# Recognition of a Pit accessory protein by a helical minibinder

The target was the Pit accessory protein of *Jeotgalibaca dankookensis*, and the sequence used may represent only one of its domains.

Target sequence: MCSTLLKKKKRKILLILELLRNFSLLMAEATDFLAANLKNYQLDELENELNEMKKIEVVANDKKQATLDFLYQDFLPPIERPDILEITQALNTLLGTVSSDILARLDRYQVKTIEPDVFVLVEVLKQGSDKTLALTKELIHFKHPEKLLALMKDINSLVRRGYALHHQAIKKMMHNENDAIVVFSYSNIYEGFNRSWHALERLTRAVEAMIIQNT

The site lay mainly on two helical stretches of the target, roughly Leu19 to Asn37 and Glu49 to Lys64, with a loop between them. Its hydrophobic side chains included Leu19, Phe23, Leu26, Phe33, Met53, Ile56 and Val59, interspersed with polar and charged ones. All structures and binding effects described here came from computation, and none was measured.

Starting sequence of the 67-residue minibinder: SEFIDLFKTAKNKDELFKQFKPLYEKKKKKYGGNERFRRRMRFIFFLMEFVFGFDEDEFEEFPKEFS

Co-folded model of the target and the binder:
Amino acid sequence: MCSTLLKKKKRKILLILELLRNFSLLMAEATDFLAANLKNYQLDELENELNEMKKIEVVANDKKQATLDFLYQDFLPPIERPDILEITQALNTLLGTVSSDILARLDRYQVKTIEPDVFVLVEVLKQGSDKTLALTKELIHFKHPEKLLALMKDINSLVRRGYALHHQAIKKMMHNENDAIVVFSYSNIYEGFNRSWHALERLTRAVEAMIIQNT
Amino acid sequence: SEFIDLFKTAKNKDELFKQFKPLYEKKKKKYGGNERFRRRMRFIFFLMEFVFGFDEDEFEEFPKEFS
Repeated sequence: MCSTLLKKKKRKILLILELLRNFSLLMAEATDFLAANLKNYQLDELENELNEMKKIEVVANDKKQATLDFLYQDFLPPIERPDILEITQALNTLLGTVSSDILARLDRYQVKTIEPDVFVLVEVLKQGSDKTLALTKELIHFKHPEKLLALMKDINSLVRRGYALHHQAIKKMMHNENDAIVVFSYSNIYEGFNRSWHALERLTRAVEAMIIQNT
Repeated sequence: SEFIDLFKTAKNKDELFKQFKPLYEKKKKKYGGNERFRRRMRFIFFLMEFVFGFDEDEFEEFPKEFS
């Protein structure tokens, strides 16, 4: 009995960790998609690109939810549900930001030209997405968390850089820009990036809590 | 797109691939050189792996980097 239940619990843990890794892979691909759309920016294509990405998000979220619902049906949960919920919520916010939210803001405000600071922010976001994928790949080794802790430190450093770049972009714009519509539009676009820094910070806190709770 | 809709109707891996392959071959002939098409297909291949458990090796024509 004990050996069979232990094997079932270990299998469920592995399924959860694989789910988080696969969701992070999708997020990394979505960041490349965002970067490519900004580099070859075509305002008249944004609505089609957004519709496609929202369909992709729905399919991915449906799979995630079905997997979690299956794994948490019984009385013996493999990992504390609040810990996993916090991680998945942070990953959902990151995916939504990189796949559709920033592009949706560009479409909403009919932005014709991409300000140079956007590309700097996207590069930090790409690094954050790559580190998030590395973090979720490493979660299987949570009992020996030295690499996890190092990756979390790297992500926290990227978060600090992201907030600093946002601050400087707003400050530069308020100093140099006289068109109130441009200021309003870009303030909202830069806030889209801030959502990702918040989500990365949530992610590292959730992973830290999981490590403490399960070691 | 027509590819994403397959995920909503296909019941398993074999059913999905049966419908996917002819659609992909048709679109690849028409759009294979288009960067937007290639980028979109990376997402589709990843979703096939994520949702239905396809293996990278099952897509011989597709580089490992997008799987």

The binder laid its third helix along the site, with additional contacts from its amino terminus and first helix. Each candidate was made by mutating the working design, the best binder found up to that point, and was compared with it.

1. The first candidate carried Phe66→Leu in the binder's fourth helix, where the phenylalanine had no steady contact with the target. The mutation was predicted to be tolerated, ranking about level with the starting design, although the candidate could not be placed on the target with confidence. The result therefore said little about leucine here, and the working design was unchanged.

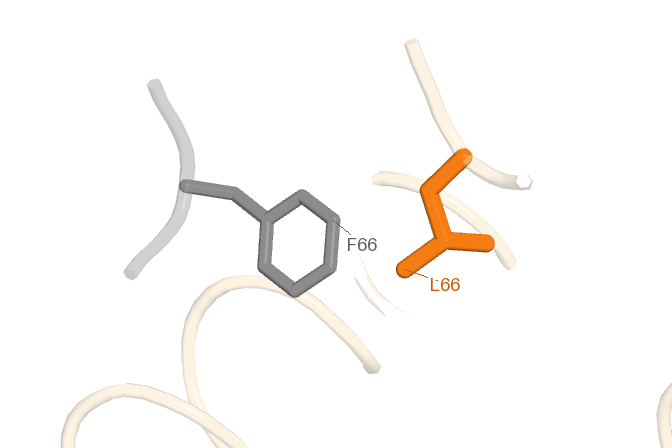
Phe66→Leu, overlaid on the earlier design's pose with no target residue near enough to draw; close-ups show the old side chain in gray, the new one in orange and target residues in blue. The close-ups each come from a single predicted structure, whose polar contacts are dashed; the text goes by what most predictions agree on, which may be fewer bonds.

2. Arg39→Glu reversed a charge in the third helix, where the arginine had packed against the target's Phe33 and Ala36. This candidate was predicted to bind worse and was set aside. No reliable pose emerged, so any explanation was tentative. Arginine can lay its long chain and flat, positive tip against an aromatic ring, whereas glutamate is shorter and might also have been repelled by the target's Glu29 and Asp32.

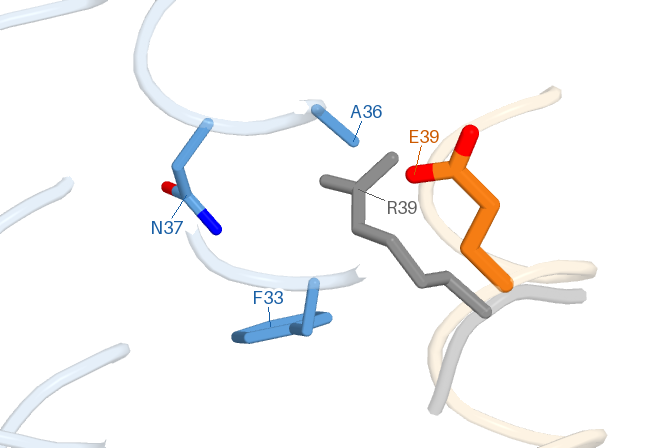
Arg39→Glu, shown with target residues Phe33, Ala36 and Asn37.

3. Phe46→Arg, also in the third helix, replaced a ring that had rested on the target's Asn22, Leu25 and Leu26. The modelled interface improved, and the candidate became the working design. The arginine packed against Leu26 and Glu29 of the target and formed a salt bridge with the latter. Next to it, binder Leu47 gained contact with target Leu26 and Ala60, while binder Arg36 lost its packing on target Glu45. Arginine probably suited this border between nonpolar and acidic surface because its stem could cover one while its charge paired with the other.

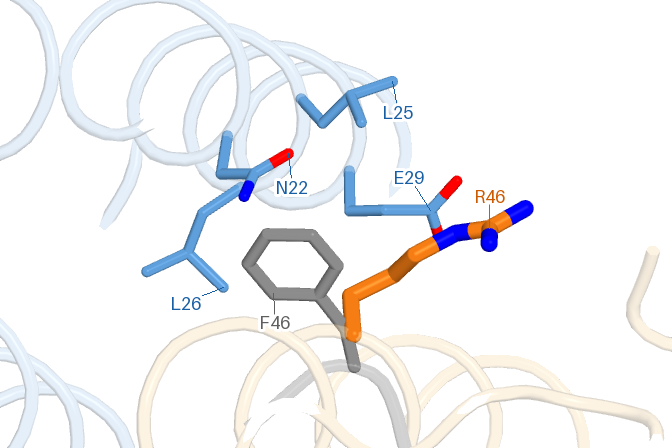
Phe46→Arg, shown with target residues Asn22, Leu25, Leu26 and Glu29.

4. Ile44→Leu changed the branching of a third-helix side chain that only grazed the target's Glu52. Predicted binding was essentially unchanged, and isoleucine was retained. The leucine reached target Ile56, and binder Ile4, Phe50 and Phe54 picked up contacts with target Val59, Leu26 and Glu18, respectively, while binder Val51 ceased to pack on target Lys63. The added contacts evidently brought no net benefit.

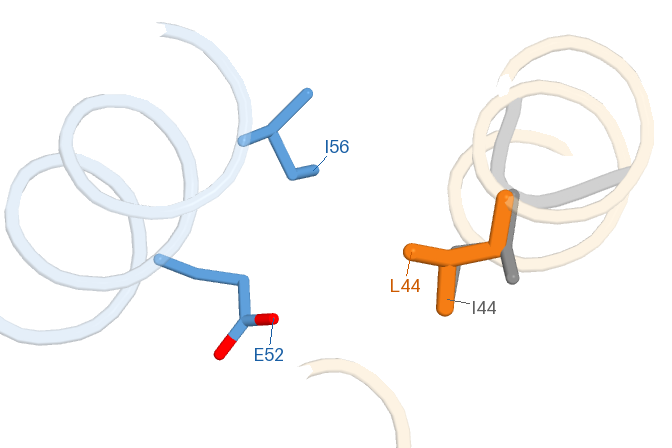
Ile44→Leu, shown with target residues Glu52 and Ile56.

5. Phe50→His altered a third-helix residue that lay between the two target helices, touching Leu19, Asn22 and Phe23 on one and Ala60, Lys63 and Lys64 on the other. The mutation was predicted to be severely damaging and was not kept. The candidate had no dependable pose. Histidine preserves a flat ring but is smaller and more polar, so it probably filled this largely nonpolar recess poorly and paid a price for shedding water.

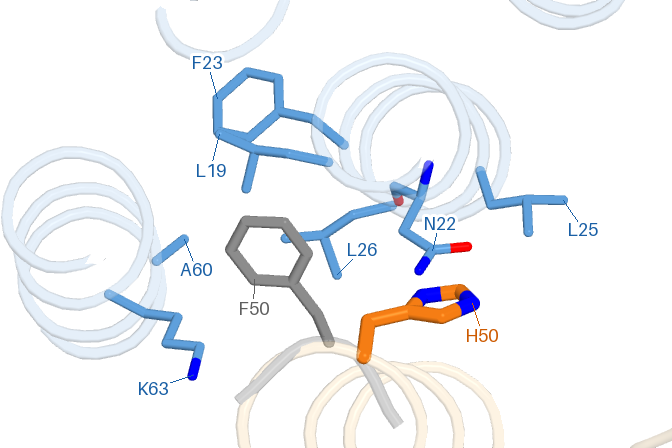
Phe50→His, overlaid on the earlier design's pose, with target residues Leu19, Asn22, Phe23, Leu25, Leu26, Ala60 and Lys63.

6. Phe43→Leu reduced a side chain in the middle of the third helix that contacted the target's Leu26, Glu29, Ala30, Phe33, Met53 and Ile56. The candidate was predicted to bind better and took over as the working design. Leucine kept all of these partners except Leu26. Binder Arg40 now packed on target Phe33, although binder Arg36 lost its salt bridge to target Glu49. A smaller, more flexible hydrophobic residue may have let the helix settle more comfortably against the site.

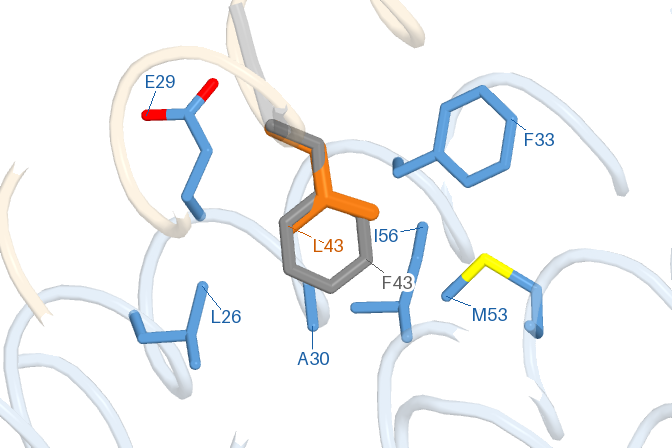
Phe43→Leu, shown with target residues Leu26, Glu29, Ala30, Phe33, Met53 and Ile56.

7. Lys8→Gln removed a positive charge from the first helix, at a position then lacking any persistent target contact. The modelled interface neither improved nor deteriorated, and lysine stayed. Glutamine likewise found no partner, as might be expected when one exposed polar side chain replaces another.

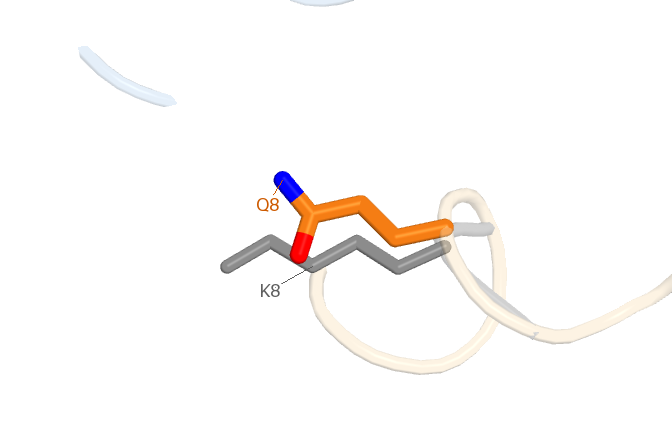
Lys8→Gln, with no target residue close enough to be drawn.

8. Arg36→Tyr, Arg46→Tyr and Leu47→Ile were introduced together in the third helix. Arg36 had packed on the target's Phe33 and hydrogen-bonded to its Asn37 and the backbone of its Asn40. Arg46 had touched target Leu25 and formed the salt bridge to Glu29, while Leu47 had sat among target Leu26, Ile56, Val59 and Ala60. The combination was predicted to bind far worse and was discarded. It yielded no convincing pose, and no single mutation could be blamed. The loss of two positive charges facing an acidic surface might have contributed, as might placing a β-branched residue in a closely packed position.

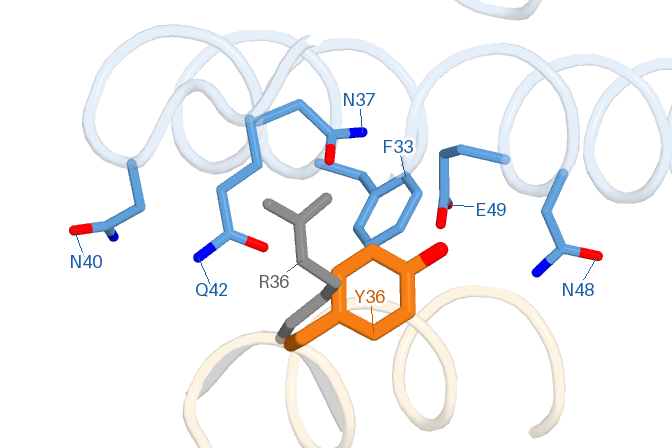
Arg36→Tyr, overlaid on the earlier design's pose, with target residues Phe33, Asn37, Asn40, Gln42, Asn48 and Glu49.

9. Phe50→Gln put a flexible amide in place of the ring that spanned the target's Leu19, Asn22, Phe23, Ala60, Lys63 and Lys64. The modelled interface deteriorated sharply, and phenylalanine was retained. As with histidine, the binding pose was uncertain. The two polar replacements together suggested that this recess needed a large hydrophobic side chain, though they did not establish that it had to be aromatic.

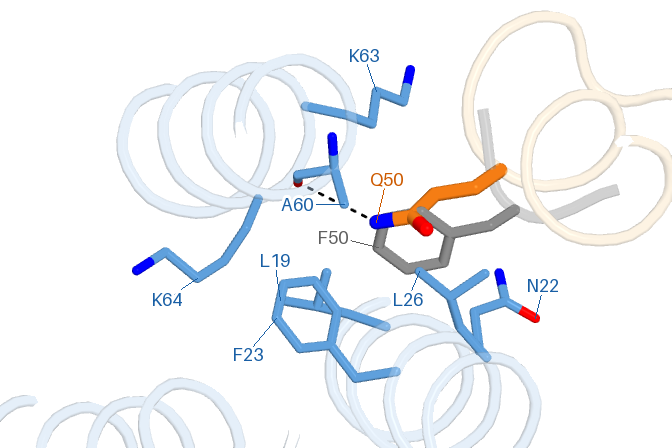
Phe50→Gln, shown with target residues Leu19, Asn22, Phe23, Leu26, Ala60, Lys63 and Lys64.

10. This candidate combined Leu43→Phe and Arg46→His in the third helix with Glu56→Asp in the fourth. Leu43 had packed on the target's Glu29, Ala30, Phe33, Met53 and Ile56. Arg46 had contacted target Leu25 and paired with Glu29, and Glu56 had no regular partner. Much worse binding was predicted, so the working design stood. The restored phenylalanine regained target Leu26 but missed Phe33, the histidine touched Leu25 and Glu29 without a salt bridge, and the aspartate made no steady contact. Binder Phe50 gained target Leu26, while binder Val51 lost its packing on target Lys63. Undoing the earlier gains at positions 43 and 46 was a plausible cause, but the mutations' shares could not be separated.

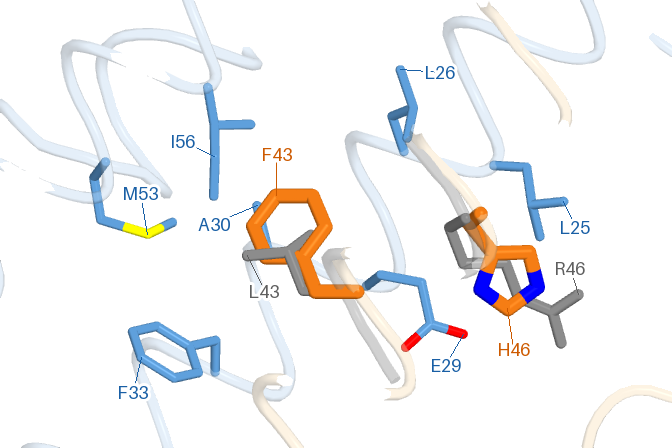
Leu43→Phe and Arg46→His, shown with target residues Leu25, Leu26, Glu29, Ala30, Phe33, Met53 and Ile56.

11. Phe54→Leu lay in the loop after the third helix, where the phenylalanine had no lasting hold on the target. The mutation was predicted to be tolerated without advantage and was not carried forward. Leucine packed on the target's Glu18 and Leu19, while binder Val51 again lost its packing on target Lys63. Gain and loss at this end of the site may simply have cancelled.

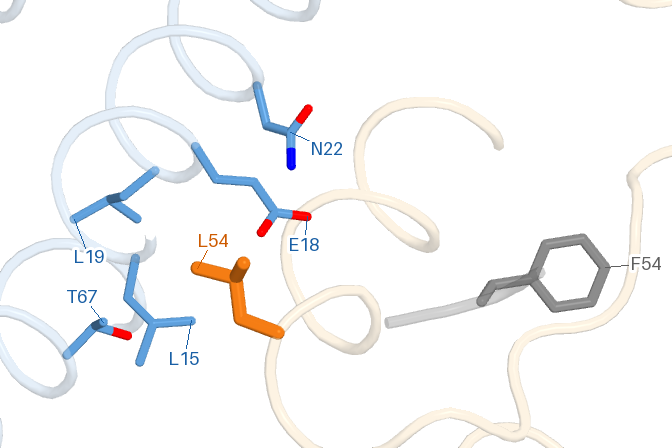
Phe54→Leu, with the old binder overlaid on the new pose and target residues Leu15, Glu18, Leu19, Asn22 and Thr67 drawn.

12. Phe7→Ile replaced a first-helix ring that packed against the target's Val59. This was predicted to be advantageous, and the candidate became the working design. Isoleucine itself only brushed Val59, but binder Lys8 now packed on that residue, and binder Arg36 recovered its salt bridge to target Glu49. The benefit thus seemed indirect, perhaps arising from a small shift in how the binder sat once the ring was gone.

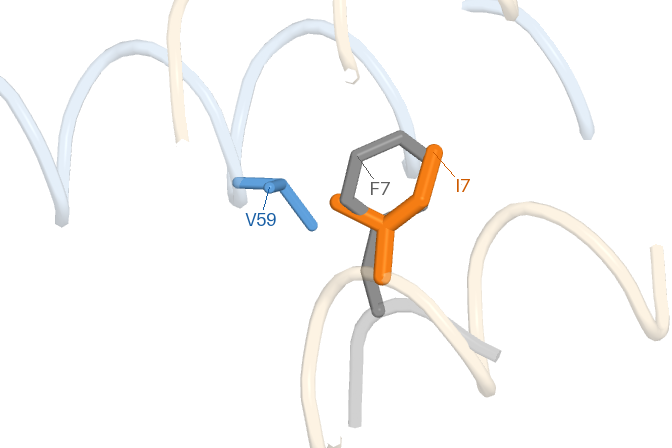
Phe7→Ile, shown with target residue Val59.

13. Three binder glutamates were changed at once: Glu25→Gln in the second helix, Glu49→Ala in the third and Glu56→Asp in the fourth. None had been in steady contact with the target. The candidate was predicted to bind better, and all three mutations entered the working design. Gln25 and Ala49 remained without partners, whereas Asp56 formed a salt bridge with the target's Arg21. That bridge may have helped, as may the removal of two negative charges from a binder facing several acidic residues. Aspartate could not be given sole credit, particularly since it had formed no such bridge in candidate 10.

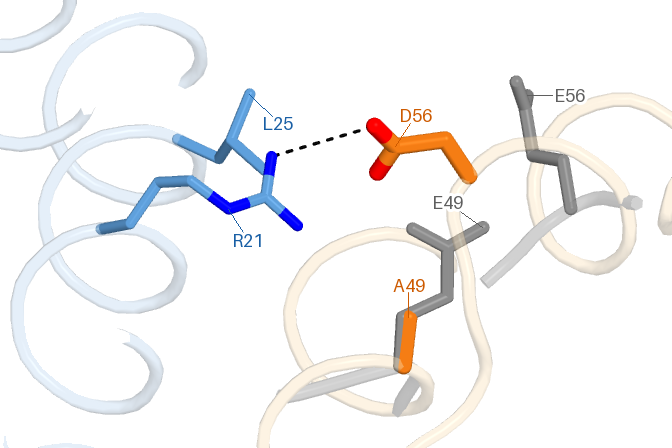
Glu56→Asp and Glu49→Ala, with the old binder overlaid on the new pose and target residues Arg21 and Leu25 drawn.

14. Asp56→Leu exchanged the fourth-helix carboxylate paired with the target's Arg21 for a hydrocarbon of similar shape. The modelled interface deteriorated, and aspartate was kept. Leucine made no stable contact with the target. This single change supported a contribution from the salt bridge in this design, although exposing a hydrophobic residue could also have carried a cost.

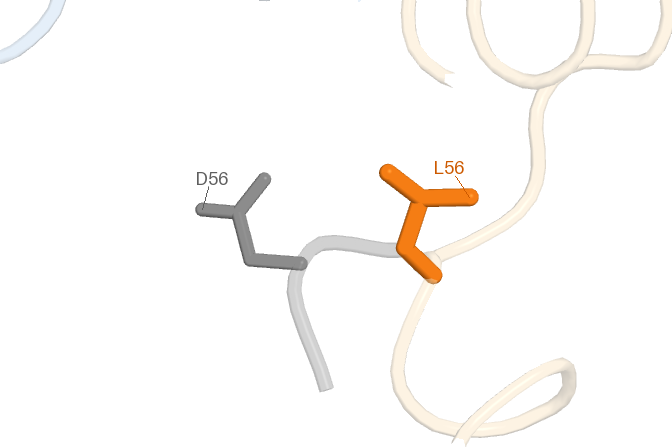
Asp56→Leu, with the old binder overlaid on the new pose and no target residue near enough to draw.

15. Leu47→Lys introduced a charge at the third-helix position that packed among the target's Leu26, Ile56, Val59 and Ala60. The mutation was predicted to be highly damaging and was rejected. No trustworthy pose was obtained, but the likely difficulty was burying an ammonium group among side chains that could neither neutralize it nor accept its hydrogen bonds.

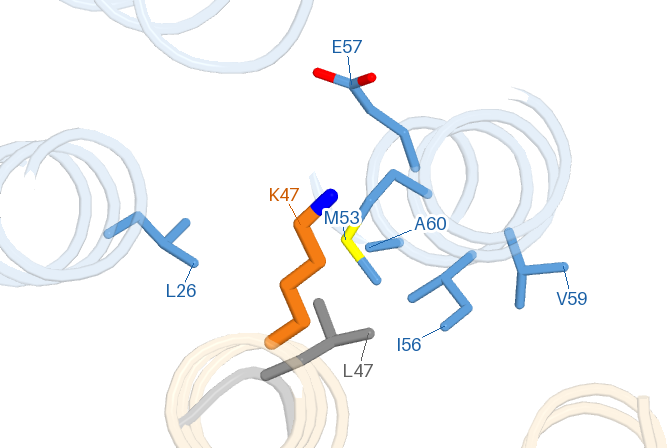
Leu47→Lys, shown with target residues Leu26, Met53, Ile56, Glu57, Val59 and Ala60.

The best design overall was candidate 13, which carried Phe7→Ile, Glu25→Gln, Phe43→Leu, Phe46→Arg, Glu49→Ala and Glu56→Asp. It was predicted to bind far better than the starting design, and its interface was modelled with confidence.

Final sequence: SEFIDLIKTAKNKDELFKQFKPLYQKKKKKYGGNERFRRRMRLIFRLMAFVFGFDDDEFEEFPKEFS

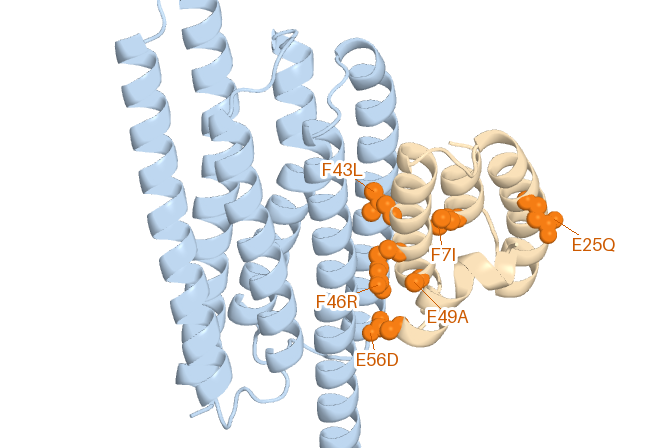
The whole final complex, with the target in pale blue, the binder in pale orange and side chains that differ from the start as orange spheres.

The predictions favored a hydrophobic ridge along the binder's third helix, formed by positions 43, 47 and 50. Leucine was preferred to phenylalanine at 43, against target Ala30, Phe33, Met53 and Ile56. Leucine also suited 47, between target Leu26 and Ile56, while the large nonpolar ring of phenylalanine suited 50, near target Leu19, Phe23 and Ala60. At the margins, binder Ser1 and the backbone of Val51 hydrogen-bonded to target Glu52 and Lys63, respectively. Binder Ile4 and Lys8 covered target Ile56 and Val59, and isoleucine was favored over phenylalanine at position 7.

Around the ridge, the predictions favored complementary charges, mostly on long side chains that could also pack. Binder Arg36 and Arg40 paired with target Glu49, and binder Arg39 lay on target Phe33. Binder Arg46 covered target Leu25, Leu26 and Glu29, with binder Arg42 supplying the salt bridge to Glu29 in the final model. Binder Asp56 met target Arg21. The changes to avoid, on these predictions, were polar residues at 50, lysine at 47, glutamate at 39 and leucine at 56, along with the combinations that removed arginine from 46.